# Mutating a minibinder against isoleucyl-tRNA synthetase

The target is a Rhodobacterales protein annotated as isoleucyl-tRNA synthetase, and the sequence here may represent just one domain.

Target sequence: MQRRYFILAATALAACGASGPVTLPPESTLILTRHGDRSGSEDLLNDRGRQRARDLVTALDGVALDAIYSPGIQRNLDTAAPISEARGLAVNRIPQEAPTAALAAASAERSVLWVGNKGNLTTIWETLGLPGGPPLEYGDLTFLRSDADGRVSIERQRY

The site is made mostly of loops. It includes a basic cluster (target Arg34, Arg38 and Arg75, with His35 nearby), a patch formed by target Ile73, Gln96 and Asn117, and a stretch from target Arg93 through Pro95 and Glu97 to Ala98.

The binder is a helical, 63-residue miniprotein with this starting sequence: MTPEVRRIFEEAYARYEAELERRGDPEALRELRRLFRELFRKGDPETERRLERVADKYGLIKD

Modelled complex:
């Protein structure tokens, strides 16, 4: 089965600005993924999760990346570590409680990665007012791209 | 801590407190309250990191 899905969505929802706008700035890319696989409630990746963190490197081959962001949660940091090492980019902490405004600002005319958790990924998606749903499964990889007019397209992949 | 960041943490505090009260976990609630008092007093990144870890420990972060 092909592990990549490519979806291009119109930005009709952007016409409303439902709750005061946090929006992606024009010409920005925000890349979203969940931390890698863990067993139970452990704050460490299991073997599959460690392999998934390495697979993130391959999944982003040829993709422009200017910065990496994560909460200070160990499993998130461990998921970001291989791509951080491969690209020579530090992992920058943003608190998970409400990351969307900080991520939007950080993405301005750049391409940035957020390694998140289900809760903060949902918050980002809802705050940006996007259609469909956030990338909540292990191995989901989603590219949010804002064009020169501020219109956001959504591309979904898996790794 | 900027007023915007303070408001974000005040909202998180209300959510976390309500959840721990529903669970009836007074030890977790005392620890959480202590950390938020410290955060609002100091406003420093180290206290933010500790709070994040404690919130995760008590399952307050959807994974």
């Amino acid at each position: 089965m092909q592990r990549r899905y490519f979806i291009l969505a119109a930005t009709a929802l952007a016409a409303c600005g439902a709750s005061g706008p946090v929006t992606l700035p024009p010409e920005s890319t925000l890349i979203l993924t969940r931390h890698g696989d863990r067993s139970g409630s452990e704050d460490l990746l299991n073997d599959r999760g460690r392999q998934r963190a390495r697979d993130l490197v391959t999944a982003l081959d040829g993709v422009a990346l200017d910065a990496i962001y994560s909460p200070g949660i160990q499993r998130n940091l461990d998921t970001a570590a291989p791509i951080s090492e491969a690209r020579g980019l530090a992992v920058n902490r943003i608190p998970q409680e409400a990351p969307t405004a900080a991520l939007a600002a950080a993405s301005a005319e750049r391409s940035v990665l957020w390694v998140g958790n289900k809760g903060n990924l949902t918050t980002i998606w809802e705050t940006l007012g996007l259609p469909g749903g956030p990338p909540l499964e292990y191995g989901d990889l989603t590219f949010l791209r804002s064009d020169a007019d501020g219109r956001v397209s959504i591309e979904r992949q898996r790794y | 801590m900027t007023p915007e960041v303070r408001r974000i943490f005040e909202e998180a505090y209300a959510r976390y407190e309500a959840e721990l009260e529903r669970r009836g976990d007074p030890e977790a609630l005392r620890e959480l309250r202590r950390l938020f008092r410290e955060l609002f007093r100091k406003g420093d990144p180290e206290t933010e990191r500790r709070l994040e870890r404690v919130a995760d420990k008590y399952g307050l972060i959807k994974d």

It meets the target through helix 1, helix 3 and its C-terminal tail. All structures and outcomes here are computed, and none has been checked by experiment. A script picks the mutations, always in the binder, and each mutant is built from and compared with the incumbent, the best design so far.

## 1. Glu48Lys

Binder Glu48, on helix 3, forms a salt bridge with target Arg93. With lysine there, the mutant ranks far lower than the starting design. No reliable binding arrangement emerges, so there are no new contacts to inspect, but repulsion between the lysine and the arginine is a likely cause.

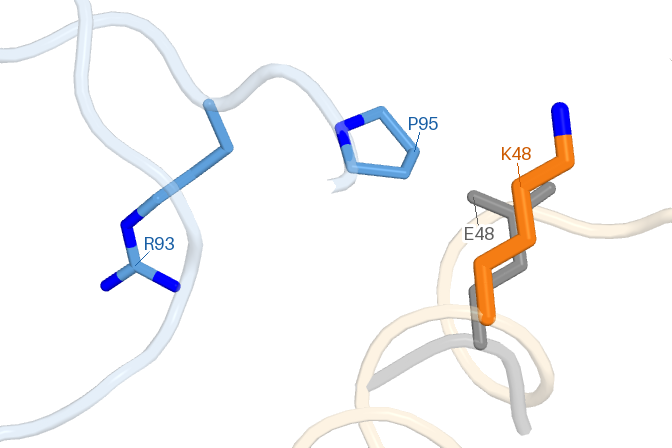
Glu48Lys beside target Arg93 and Pro95, with the old side chain in gray, the new one in orange and target residues in blue. In every panel, a dashed line is a polar contact in that particular model; only those that persist from model to model count as bonds in the text.

## 2. Glu48Trp

The same glutamate, paired with target Arg93, now becomes a large aromatic. The modelled interaction gets weaker. Tryptophan lies against target Arg93, Ile94 and Pro95, but neither it nor binder Glu52 makes a salt bridge to the arginine. The added surface apparently fails to repay the lost charge pairing and some lost packing elsewhere.

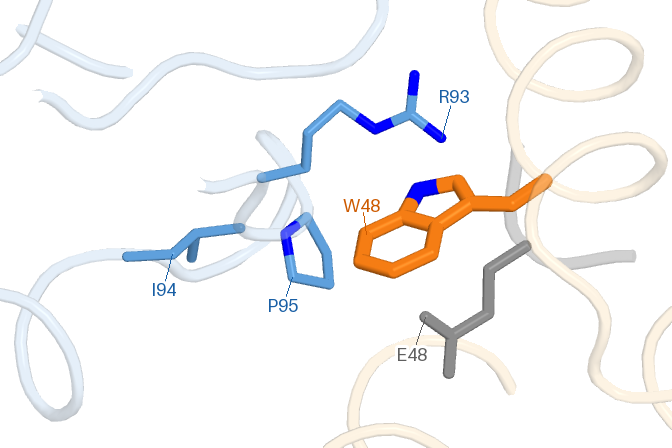
Glu48Trp with target Arg93, Ile94 and Pro95.

## 3. Ile8Thr

On helix 1, binder Ile8 rests against target Glu97 and Ala98. Threonine is predicted to be harmless but no improvement, so the incumbent stays. It keeps only the Ala98 contact, while binder Phe9 also reaches that alanine and binder Glu48 trades its salt bridge for contact with target Pro95. These adjustments may cancel out.

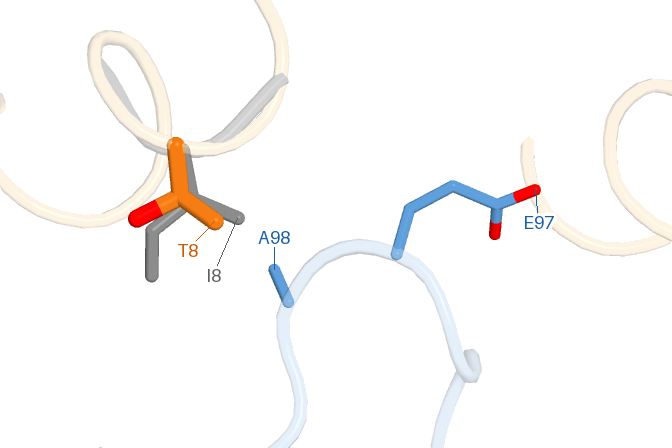
Ile8Thr near target Glu97 and Ala98, with the old binder laid onto the new pose.

## 4. Ile61Arg

Binder Ile61, in the tail, nestles among target Ile73, Gln96 and Asn117. The arginine mutant is predicted to bind far worse and cannot be placed on the target with confidence. A long, charged side chain probably fits poorly where a compact, branched hydrocarbon sat, and burying its charge would be costly.

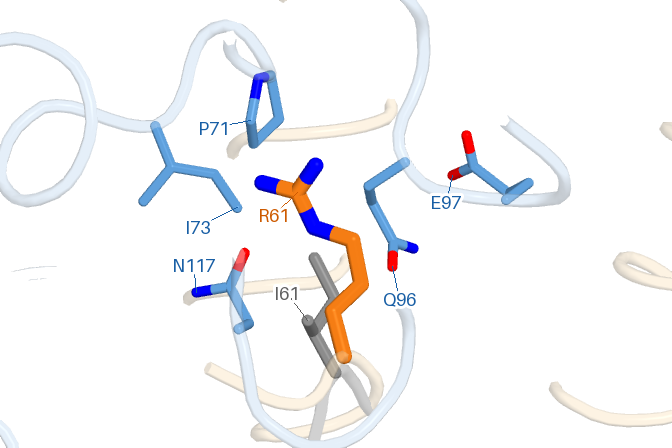
Ile61Arg laid onto the earlier design's pose, near target Ile73, Gln96 and Asn117.

## 5. Asp56Tyr

Binder Asp56, on helix 3, makes a salt bridge to target Arg75 but also sits near the like-charged target Asp43. Swapping in tyrosine weakens the modelled interaction sharply, leaving no dependable pose. Any relief from repulsion seems outweighed by losing the bridge, by adding a bulky ring, or both.

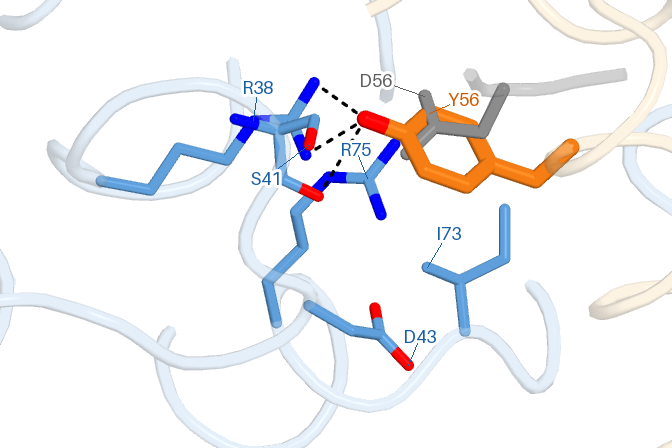
Asp56Tyr with target Arg38, Asp43 and Arg75 among its neighbours.

## 6. Ala12Leu

The methyl group of binder Ala12, on helix 1, touches target Glu97. Leucine here underperforms badly in silico, and the complex has no trustworthy geometry. One plausible reading is that the helix lies too close to the target loop to accept a larger side chain easily.

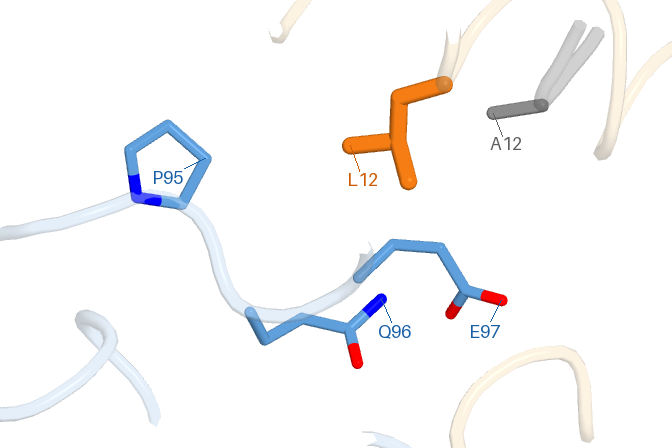
Ala12Leu beside target Pro95, Gln96 and Glu97.

## 7. Asp63Ala

The binder's last residue, Asp63, forms salt bridges with target Arg34, Arg38 and Arg75, and its side chain hydrogen-bonds to target His35. Trimming it to alanine is predicted to be very harmful. The backbone hydrogen bonds to target Arg34, His35 and Lys118 survive, but the side-chain contacts vanish. This suggests that a methyl group offers too little to such polar surroundings.

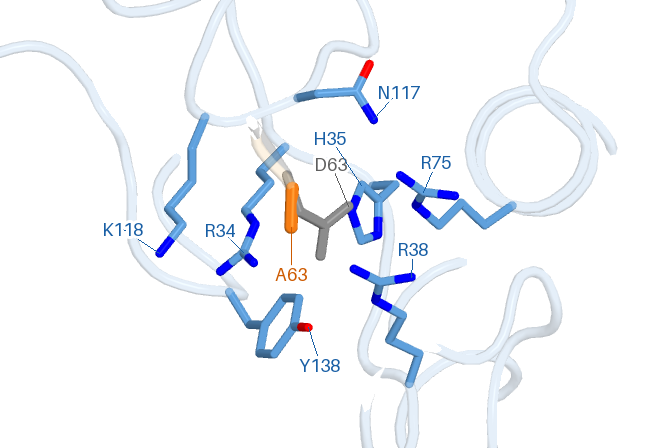
Asp63Ala amid target Arg34, His35, Arg38, Arg75 and Lys118.

## 8. Arg49Glu

Binder Arg49, on helix 3, lies against target Arg93. After the charge reversal, the design ranks lower. The new glutamate does form a salt bridge with that arginine, but binder Glu48 and Glu52 both lose theirs. The extra acid appears to compete for a partner that was already taken.

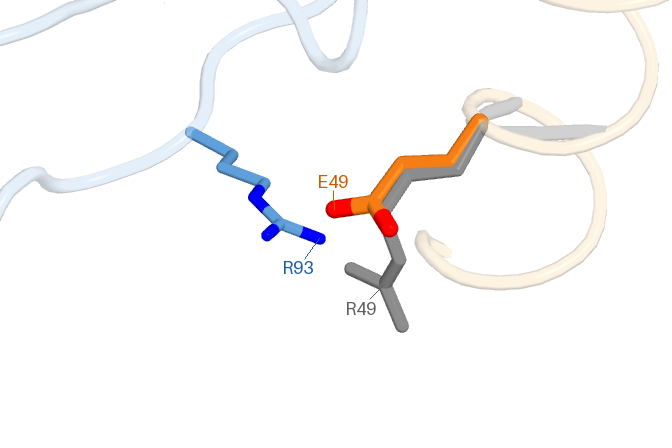
Arg49Glu and target Arg93, with the old binder laid onto the new pose.

## 9. Ala12Tyr

Binder Ala12, which touches target Glu97, is this time replaced by tyrosine. The mutant is predicted to bind worse. Its ring still meets Glu97, but binder Ile8 no longer does, which could reflect crowding. Tyrosine costs less than the smaller leucine, so shape presumably matters as well as volume.

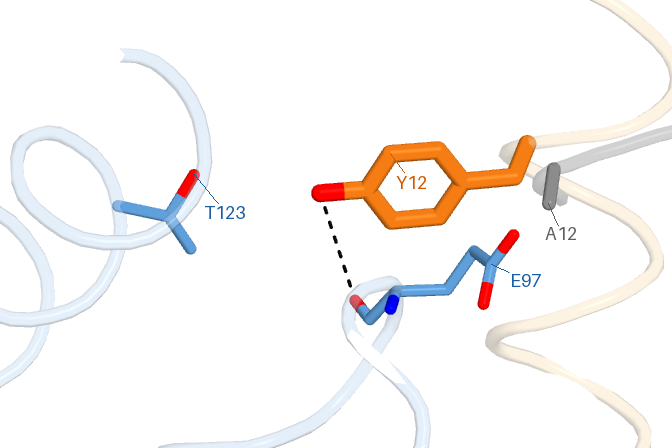
Ala12Tyr with target Glu97 and Thr123.

## 10. Phe9Tyr

Binder Phe9, on helix 1, contacts target Pro95 and Glu97. Adding a hydroxyl makes the modelled interaction stronger, and this mutant becomes the incumbent.

Tyrosine itself keeps only the Glu97 contact, but its neighbours adjust. Binder Val5 reaches target Ala98, binder Arg15 forms a salt bridge with target Glu97, and binder Glu52 is no longer close to that acid. Against this, binder Tyr16 loses its hydrogen bond to target Gln96, and binder Glu48 exchanges its salt bridge for contact with target Pro95. The benefit may come from better charge balance around target Glu97.

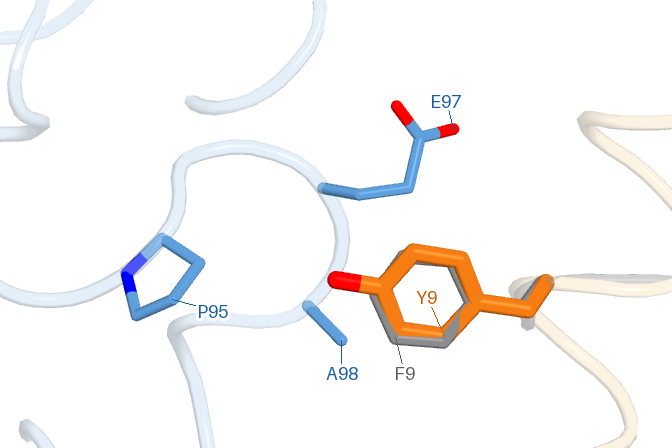
Phe9Tyr near target Pro95, Glu97 and Ala98, with the old binder laid onto the new pose.

## 11. Gly43Tyr

Binder Gly43 sits in the loop before helix 3 and has no consistent contact with the target. The tyrosine mutant outperforms the incumbent in silico, so Gly43Tyr is carried forward with Phe9Tyr. The new side chain has no lasting target contact either. Elsewhere, binder Ile61 regains contact with target Ile73 and binder Asp56 moves away from target Asp43, but the contacts do not explain how the loop mutation helps.

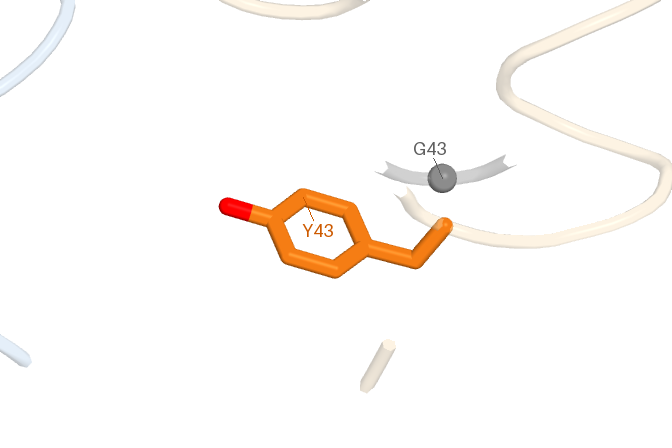
Gly43Tyr, with no target residue close enough to be drawn.

## 12. Lys62Glu

In the incumbent, binder Lys62 lies against target Gly119, and their backbones share a hydrogen bond. Glutamate ranks about the same and is not kept. It preserves those contacts and adds a backbone hydrogen bond to target Lys118. This tail position seems to work through its main chain, which would explain its indifference to charge reversal.

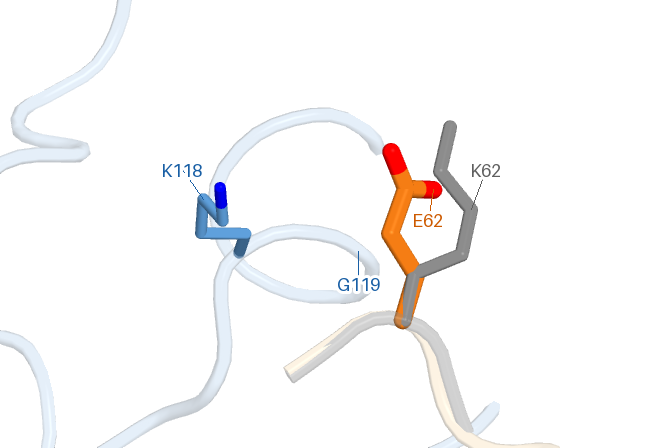
Lys62Glu alongside target Lys118 and Gly119.

## 13. Ile61Asn

Binder Ile61, still set against target Ile73, Gln96 and Asn117, becomes a polar residue of similar size. The design drops far down the ranking, with no convincing pose. Since asparagine and arginine both fare so poorly, excess length cannot be the whole story, and the patch probably favors a nonpolar partner.

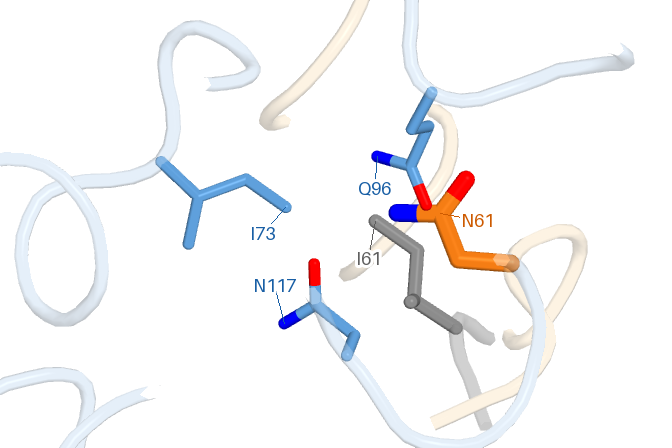
Ile61Asn with target Ile73, Gln96 and Asn117.

## 14. Ile61Val

Valine removes a single carbon from binder Ile61 where it meets target Ile73, Gln96 and Asn117. Predicted binding is far worse. Valine reaches only Gln96, and the binder shifts so that its Val5, Ile8 and Tyr9 lean on target Pro95. Being hydrophobic is apparently not enough without the reach to span this patch.

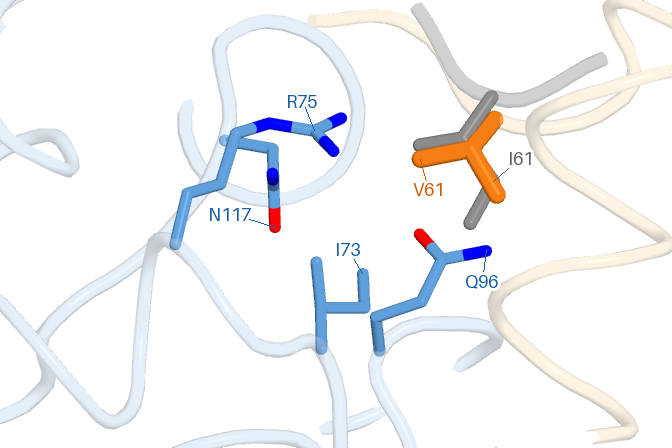
Ile61Val among target Ile73, Arg75, Gln96 and Asn117.

## 15. Ala12Lys

Lysine replaces binder Ala12, next to target Glu97. The modelled interaction gets much weaker. A salt bridge to Glu97 does form, but the binder changes position, and its Val5 and Ile8 both lose contact with target Ala98. Leucine, tyrosine and lysine all trail alanine, suggesting that a close fit matters more here than complementary charge.

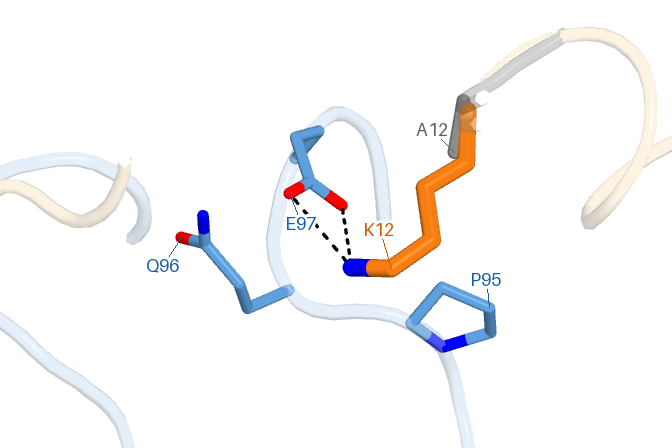
Ala12Lys near target Pro95, Gln96 and Glu97, with the old binder laid onto the new pose.

## 16. Glu52Tyr

Binder Glu52, on helix 3, touches target Pro71, Ile73, Pro95 and Gln96, and hydrogen-bonds to the backbone of target Gly72 and Gln96. Tyrosine is predicted to be helpful and joins Phe9Tyr/Gly43Tyr in the incumbent.

The ring lies against target Gly72, Ile73, Gln96 and Glu97. It keeps the hydrogen bond to the Gln96 backbone and adds another to Glu97. Tyrosine probably suits this spot because it combines a broad surface with a hydroxyl that can donate to an acid. The pose also shifts, bringing helix 1 onto target Pro95, although similar contacts arose with Ile61Val and so are no guarantee of improvement.

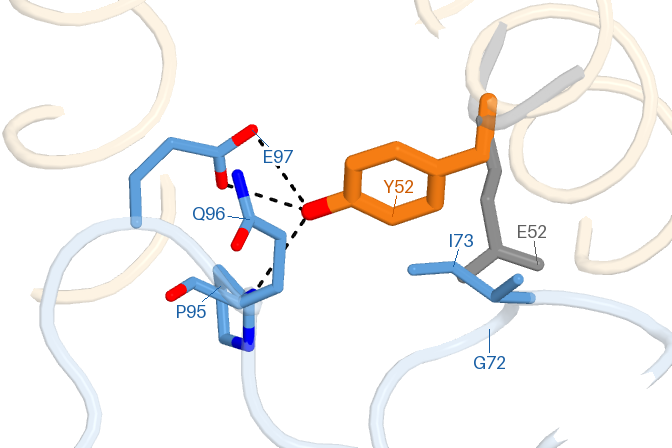
Glu52Tyr with target Gly72, Ile73, Gln96 and Glu97, the old binder laid onto the new pose.

## 17. Asp63Thr

Binder Asp63 still pairs with target Arg34, Arg38 and Arg75 and bonds to target His35. With threonine the ranking is essentially unchanged, and the incumbent stays. The salt bridges go, but threonine retains the backbone hydrogen bonds, hydrogen-bonds to Arg38, and rests against Arg38 and Arg75. A small polar group may therefore suffice where alanine did not, though alanine was tested in an earlier design.

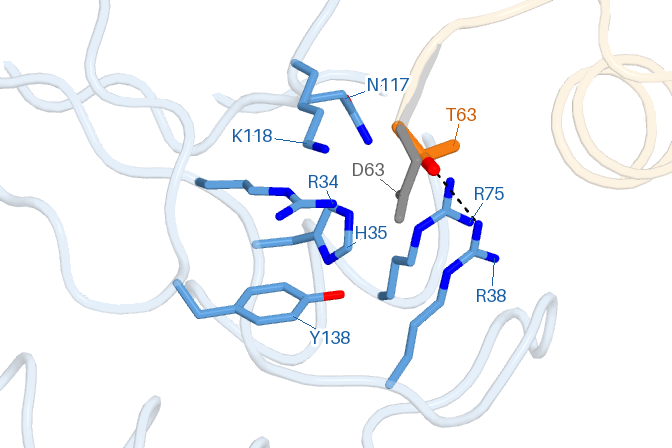
Asp63Thr amid target Arg34, His35, Arg38, Arg75 and Lys118.

## 18. Tyr9Thr

Binder Tyr9 now rests on target Pro95. The threonine mutant underperforms by a wide margin in silico. Its short side chain only grazes the proline, and a new contact between binder Glu48 and target Gly72 does not compensate. Aromatic rings often stack well on proline, so lost reach and surface are the likely cost.

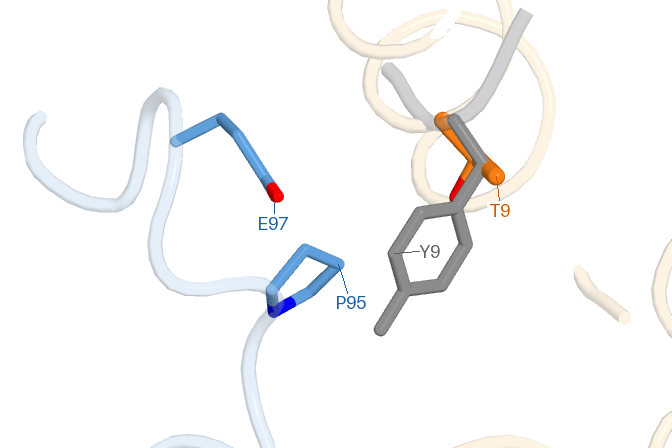
Tyr9Thr beside target Pro95 and Glu97.

## What the target wants from a binder

The best design is Phe9Tyr/Gly43Tyr/Glu52Tyr, which ranks far higher than the start and has a confidently predicted interface.

Final sequence: MTPEVRRIYEEAYARYEAELERRGDPEALRELRRLFRELFRKYDPETERRLYRVADKYGLIKD

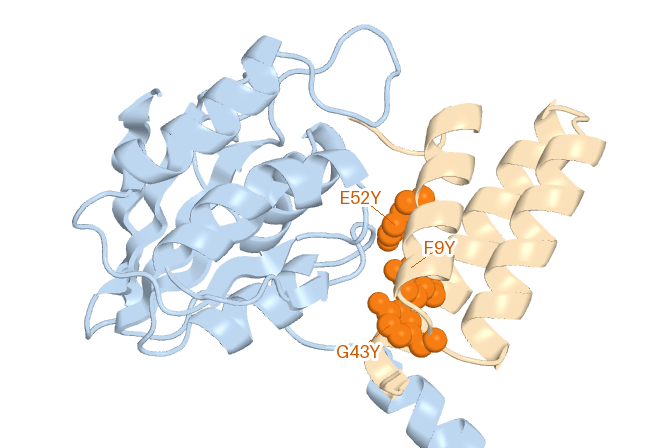
The final complex, with the target in pale blue, the binder in pale orange and the Phe9Tyr/Gly43Tyr/Glu52Tyr side chains as orange spheres.

In the binder's tail, the predictions favor isoleucine at 61 against target Ile73 and Gln96, and a small hydrogen-bonding residue, aspartate or threonine, at 63 in the basic cluster. On helix 3 they favor acids at 48 and 56, facing target Arg93 and Arg75 respectively, and tyrosine at 52 against target Gln96 and Glu97. On helix 1 they favor an aromatic at 9, preferably tyrosine, and alanine at 12. Tyrosine at binder position 43 helps for unclear reasons, while positions 8 and 62 each tolerate the one substitution tried.

The predictions argue against enlarging binder residue 12, shrinking 9, making 61 shorter or polar, cutting 63 back to alanine, or trading the acids for lysine or tryptophan at 48 or tyrosine at 56. They also caution against judging a salt bridge in isolation: those added at binder positions 12 and 49 both form, yet both mutants lose existing contacts and rank lower.